Designing a nanobody against a phage holin

The target is a holin from the tailed bacteriophages, the Caudoviricetes, and the sequence used here may be only one domain of it. The site we are concerned with lies on its helices and presents a mixture of charged, polar and nonpolar side chains.

Target sequence: MSATREYLRDFCKCWTWWATLTLLMALSCAVDLAINPSKDALAFTLMWAALTIVELNRKADKIYIELLESQIEELEAEQ

Starting nanobody (VHH): QVQLVESGGGSVQAGGSLRLSCAASGSVSKIKAMAWFRQAPGKGREGVAVIDDGTYYADAVKGRFTISQDNAKNTLYLQMNSLKPEDTAMYYCAALKVDLFPSLLFHPSVYNYWGQGTQVTVSS

Every structure and every effect on binding described here comes from computation, not from an experiment. Residues are numbered sequentially along each chain, not by an antibody scheme, and CDR1, CDR2 and CDR3 are the nanobody's binding loops. Each candidate is made by editing the best nanobody so far, the incumbent, and is compared with it. We begin with a design that has no reliable placement on the target, so we cannot say what its residues touch.

1. We start with D59E, which lengthens an acidic side chain in CDR2, and F101L, which trades an aromatic ring in CDR3 for a smaller, branched group. Predicted affinity decreases. The candidate has no reliable placement either, so there are no contacts to explain the loss.

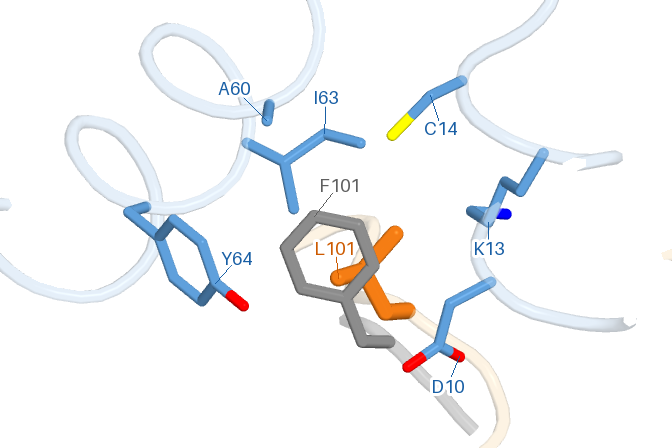
The F101L edit with target Asp10, Lys13, Cys14, Ala60, Ile63 and Tyr64, showing the old side chain in gray, the new one in orange and target residues in blue. In every panel, a dashed line is a polar contact in that particular model; the text goes by what most predictions agree on, which may be fewer bonds.

2. Back on the starting design, D53Y replaces a CDR2 acid with a large aromatic residue, while L104P puts a proline into CDR3. This is a poorer predicted binder, and its position on the target is uncertain. Proline restricts the backbone and might distort the loop, but that is conjecture.

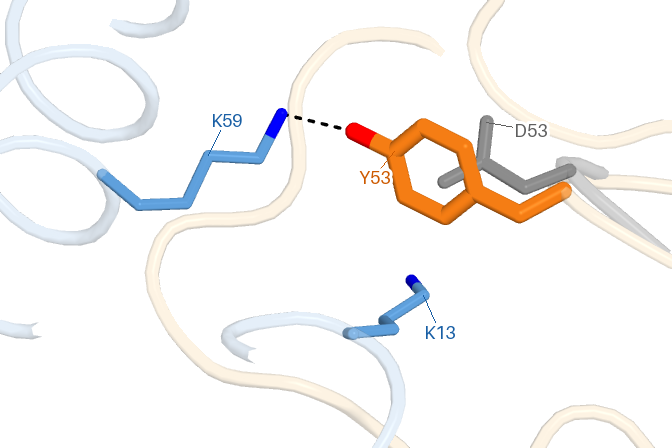
D53Y with target Lys13 and Lys59, the old binder laid onto the new pose.

3. Now two CDR3 neighbors change together: F101V shrinks a hydrophobic side chain, and P102E exchanges a rigid proline for a flexible acid. The result is a decrease in predicted affinity. With no trustworthy complex to inspect, we cannot tell why.

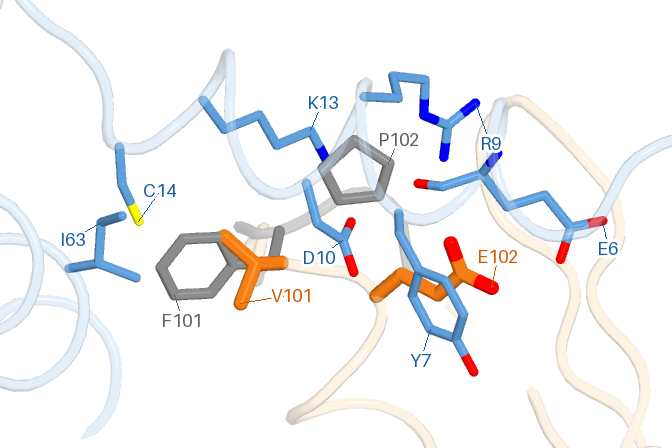
F101V and P102E with target Glu6, Tyr7, Arg9, Asp10, Lys13, Cys14 and Ile63.

4. This candidate adds an aromatic ring to CDR2 with D59Y and takes one from CDR3 with F106L. Predicted affinity is essentially unchanged, and the incumbent stays. Neither Tyr59 nor Leu106 of the binder keeps a consistent contact with the target, which may be why the pair matters so little.

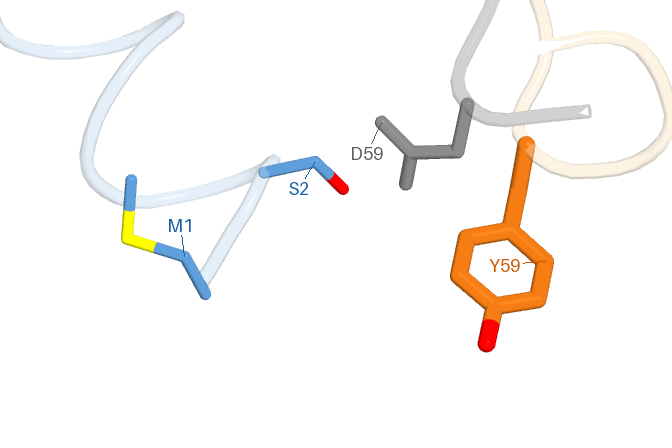
D59Y with target Met1 and Ser2.

5. Next, Y56V swaps a CDR2 tyrosine for a small nonpolar residue, and L100R puts a long, positively charged side chain in place of a CDR3 leucine. Together they make a poorer predicted binder. No clear binding arrangement emerges, so the cause stays open.

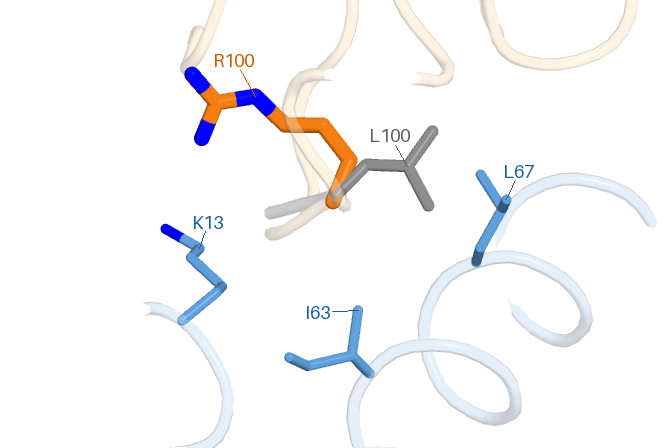
L100R with target Lys13, Ile63 and Leu67.

6. The same CDR2 tyrosine becomes proline in Y56P, paired with N112K, which turns a neutral amide in CDR3 into a positive charge. Predicted affinity decreases. The modelled complex is too uncertain to implicate either edit.

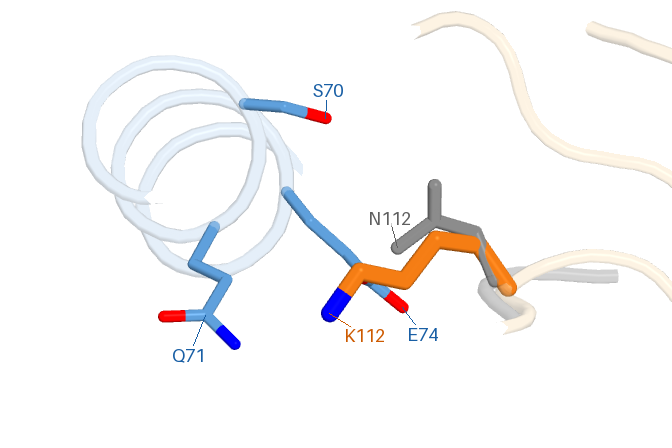
N112K with target Ser70, Gln71 and Glu74.

7. Here S103I and L104F make the middle of CDR3 bulkier and more hydrophobic, removing a hydroxyl and adding a ring. We get a poorer predicted binder, still without a definite place on the target. Extra nonpolar bulk at these positions is apparently not enough to anchor the loop.

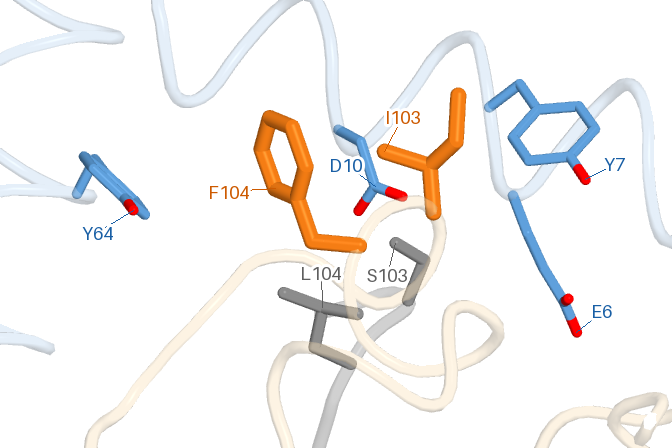
S103I and L104F with target Glu6, Tyr7, Asp10 and Tyr64.

8. Farther along CDR3, F106L returns, this time beside a new proline from H107P. Predicted affinity decreases, and the placement remains unresolved. Since F106L belongs to a neutral pair in candidate 4, suspicion falls on the proline, although it is not tested alone.

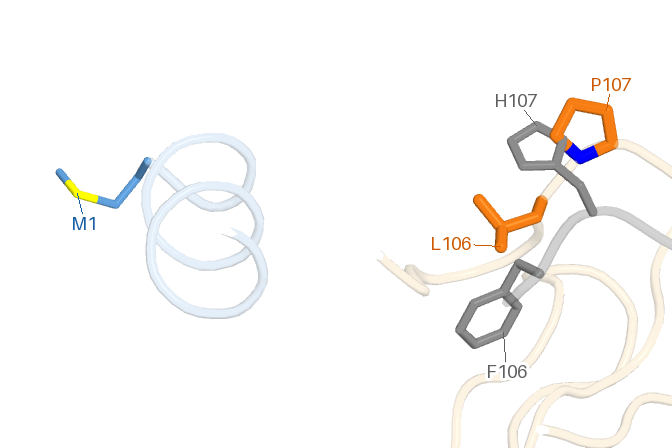
F106L and H107P with target Met1.

9. Again from the starting design, L100F enlarges a CDR3 leucine to an aromatic ring, and Y113N reduces a tyrosine at the end of that loop to a small amide. Predicted affinity increases greatly, and both edits pass into a new incumbent. We now have an interface we can read. The binder's Phe100 rests against target Ile63, Tyr64 and Leu67, while its Asn113 only grazes target Glu74. The first three of those target residues lie within about one helical turn and form a hydrophobic patch. A broad, flat ring plausibly covers it well enough to settle the loop, though Y113N may contribute too.

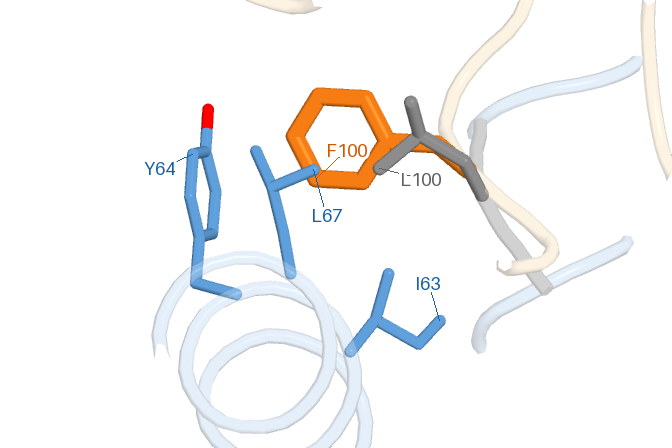
L100F with target Ile63, Tyr64 and Leu67.

10. On this incumbent, F100I replaces the ring lying on that patch with a branched aliphatic group. L104T puts a smaller, polar residue where the binder's Leu104 leans on target Tyr64. The candidate is a far poorer predicted binder and can no longer be placed reliably. Both edits withdraw nonpolar surface from the same patch, which probably removes the anchor.

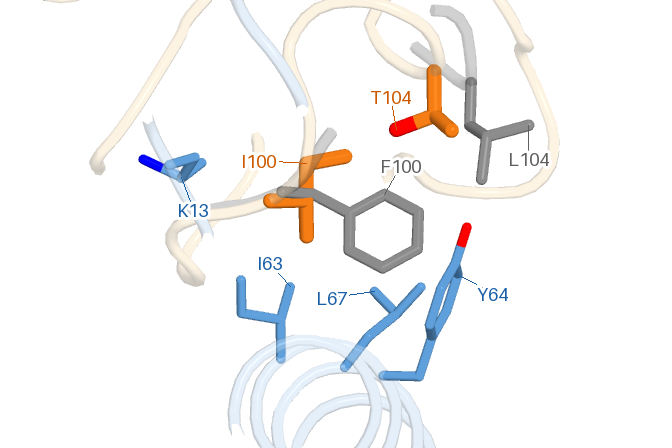
F100I and L104T with target Lys13, Ile63, Tyr64 and Leu67.

11. Consider K97H and P102D, both in CDR3. In the incumbent, Lys97 forms a salt bridge with target Glu74, and Pro102 sits against target Glu6, Arg9, Asp10 and Lys13. Predicted affinity increases, and both edits are carried forward. The binder's His97 only brushes Glu74, but its Asp102 forms salt bridges with target Arg9 and Lys13, stays against Glu6 and makes a backbone hydrogen bond with Asp10. Elsewhere in the binder, Phe100 gains a backbone hydrogen bond with target Lys13, and Asn113 a hydrogen bond with target Glu74. A short acid seems well suited to two basic residues a helical turn apart, enough to offset the like charge of target Asp10 nearby. The glutamate in candidate 3 is longer, and comes with F101V in a binder lacking Phe100, so it is a different test.

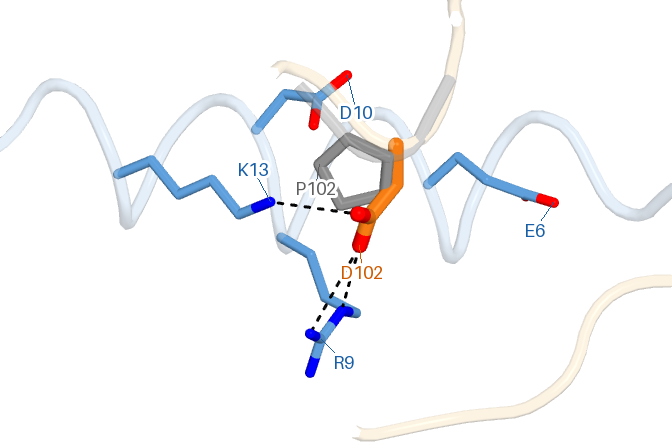
P102D with target Glu6, Arg9, Asp10 and Lys13.

12. Now L96I alters a CDR3 leucine that lightly touches target Leu67, and F100L restores the original leucine at the position covering target Ile63, Tyr64 and Leu67. There is a large decrease in predicted affinity. The binder's Ile96 keeps the same marginal contact. Its Leu100 retains the backbone hydrogen bond with target Lys13, but covers only Leu67 of the patch. Other contacts shift as well: binder Ser103 moves from target Tyr7 to Glu6, and binder Asn113 loses its bond to target Glu74. The likeliest reading is that hydrophobicity alone is insufficient at position 100, where the breadth of the ring also counts.

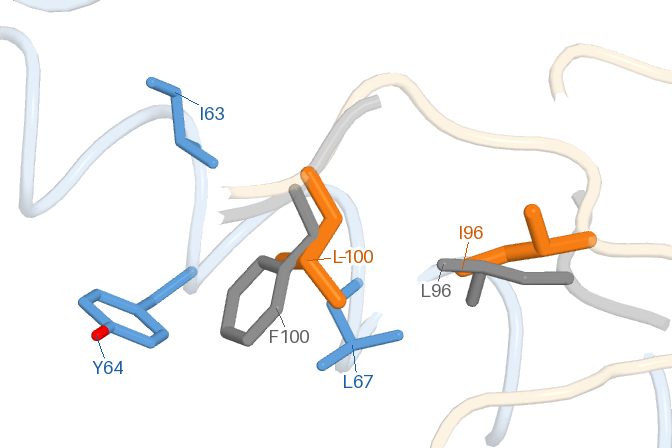
F100L and L96I with target Ile63, Tyr64 and Leu67.

13. We turn to CDR2 with D52F and Y56K. The incumbent's Asp52 has only glancing contact with target Arg9 and Lys13, while its Tyr56 lies against target Arg5 and Glu6 and hydrogen-bonds to Arg9. This is a better predicted binder, and it becomes the incumbent. The new Lys56 stays against target Glu6 and forms a salt bridge with it, whereas Phe52 hardly reaches target Arg9. The binder's Asp99 loses a salt bridge with target Lys13. The new charge pair, which neither valine nor proline at position 56 could offer, is a plausible source of the gain, but we cannot separate the two edits.

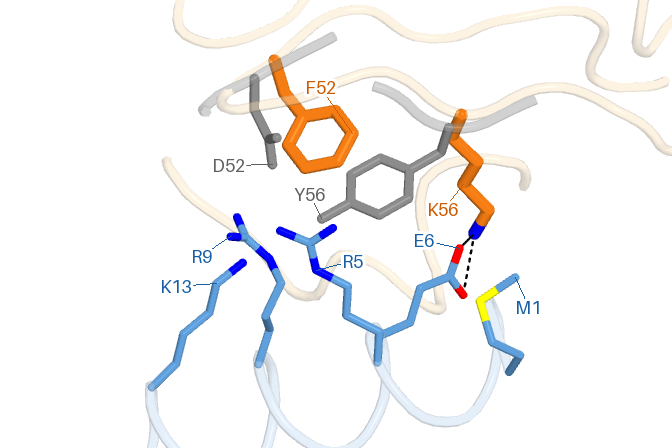
Y56K and D52F with target Met1, Arg5, Glu6, Arg9 and Lys13.

14. F100V puts a small branched residue in place of the ring on the hydrophobic patch, and D102S neutralizes the acid that pairs with target Arg9 and Lys13 but lies close to Asp10. Predicted affinity decreases sharply. Of the patch, the binder's Val100 reaches only Leu67. Its Ser102 hydrogen-bonds to target Arg9 and Asp10 but cannot form salt bridges, and its Lys30 and His97 both let go of target Glu74. A few contacts appear, including the bridge from binder Asp99 to target Lys13, but they apparently cannot make up for weakening the nonpolar and charged contacts at once.

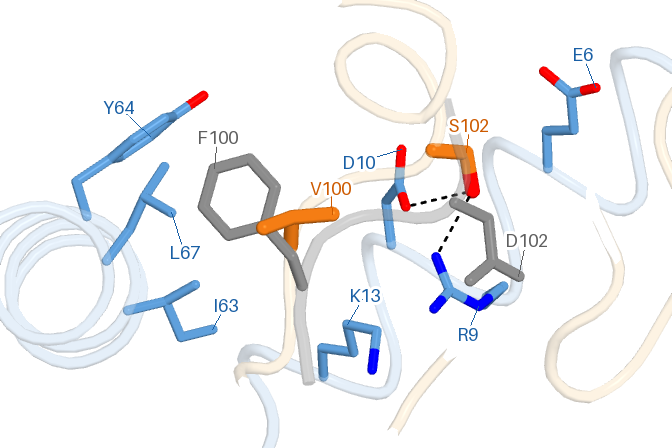
D102S and F100V with target Glu6, Arg9, Asp10, Lys13, Ile63, Tyr64 and Leu67.

15. With F100D, an acid replaces the ring against target Ile63, Tyr64 and Leu67. V110T adds a hydroxyl at a CDR3 position that makes a backbone hydrogen bond with target Gln71. The outcome is a much poorer predicted binder, with no dependable placement. Burying a charge against nonpolar side chains is costly, so F100D is the likelier cause, particularly as threonine keeps roughly the shape of valine.

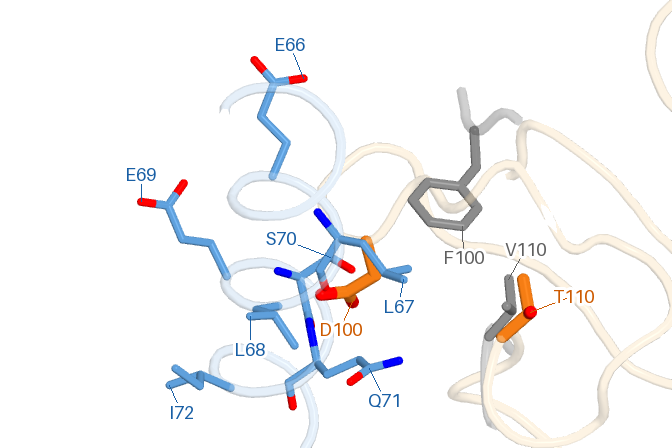
F100D and V110T with target residues Glu66 through Ile72, the candidate laid onto the earlier design's pose.

16. H97K and D102P restore two starting residues, now alongside the edited CDR2. The incumbent's His97 lies against target Glu74 and hydrogen-bonds to it, and its Asp102 bridges target Arg9 and Lys13. Predicted affinity decreases by a wide margin. The binder's Lys97 regains its salt bridge with Glu74, and its Asp99 pairs with Lys13 again, but its Pro102 merely rests on target Arg9, Asp10 and Lys13. Also lost are the salt bridges from binder Lys30 to target Glu74 and from binder Asp53 to target Arg9, along with the backbone hydrogen bond of binder Phe100. This mirrors candidate 11 and suggests that the network around Asp102 is worth more than a salt bridge from position 97.

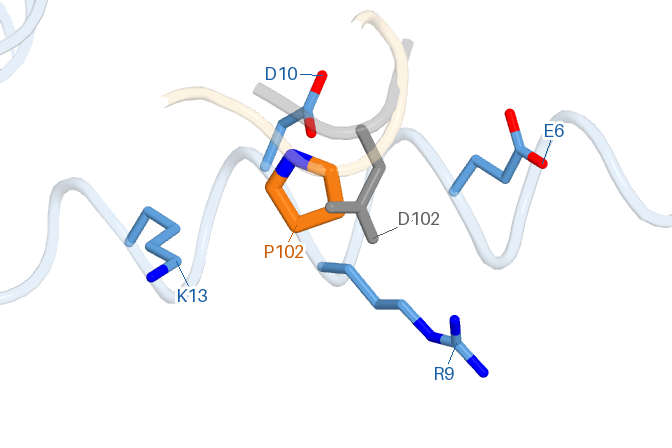
D102P with target Glu6, Arg9, Asp10 and Lys13.

The best design overall is candidate 13, which carries D52F, Y56K, K97H, L100F, P102D and Y113N. It is a far better predicted binder than the start, and its interface is modelled with confidence.

Final sequence: QVQLVESGGGSVQAGGSLRLSCAASGSVSKIKAMAWFRQAPGKGREGVAVIFDGTKYADAVKGRFTISQDNAKNTLYLQMNSLKPEDTAMYYCAALHVDFFDSLLFHPSVYNNWGQGTQVTVSS

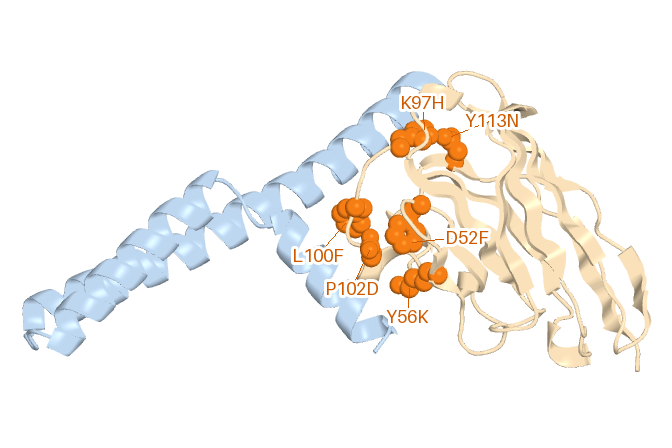
The whole final complex, with the target in pale blue, the binder in pale orange and the side chains that differ from the start as orange spheres.

So what does this target want from a binder? The predictions favor, above all, a broad aromatic side chain at binder position 100, spread across target Ile63, Tyr64 and Leu67. Position 100 is never edited alone, but every candidate that gives up its phenylalanine is a far poorer predicted binder. Its neighbors extend the contact, with binder Val98 on target Leu67 and binder Phe101 against target Asp10, Cys14, Ala60 and Ile63.

Beside that anchor, the predictions favor matched charges: a short acid at binder position 102 for target Arg9 and Lys13, supported by binder Asp53 on Arg9, and a lysine at binder position 56 for target Glu6. Polar contacts complete the modelled interface. Target Glu74 takes a salt bridge from binder Lys30 and a hydrogen bond from binder His97. The binder's Ser103 and Asn112 hydrogen-bond to target Asp10 and Ser70, respectively, and its Ser109 and Val110 make backbone hydrogen bonds with target Gln71.

Bearing in mind that all these edits come in pairs, the predictions argue against an aliphatic or charged residue at binder position 100, and against proline or serine in place of Asp102. They favor a binder that covers the whole hydrophobic patch with a ring and meets the charges next to it with their opposites.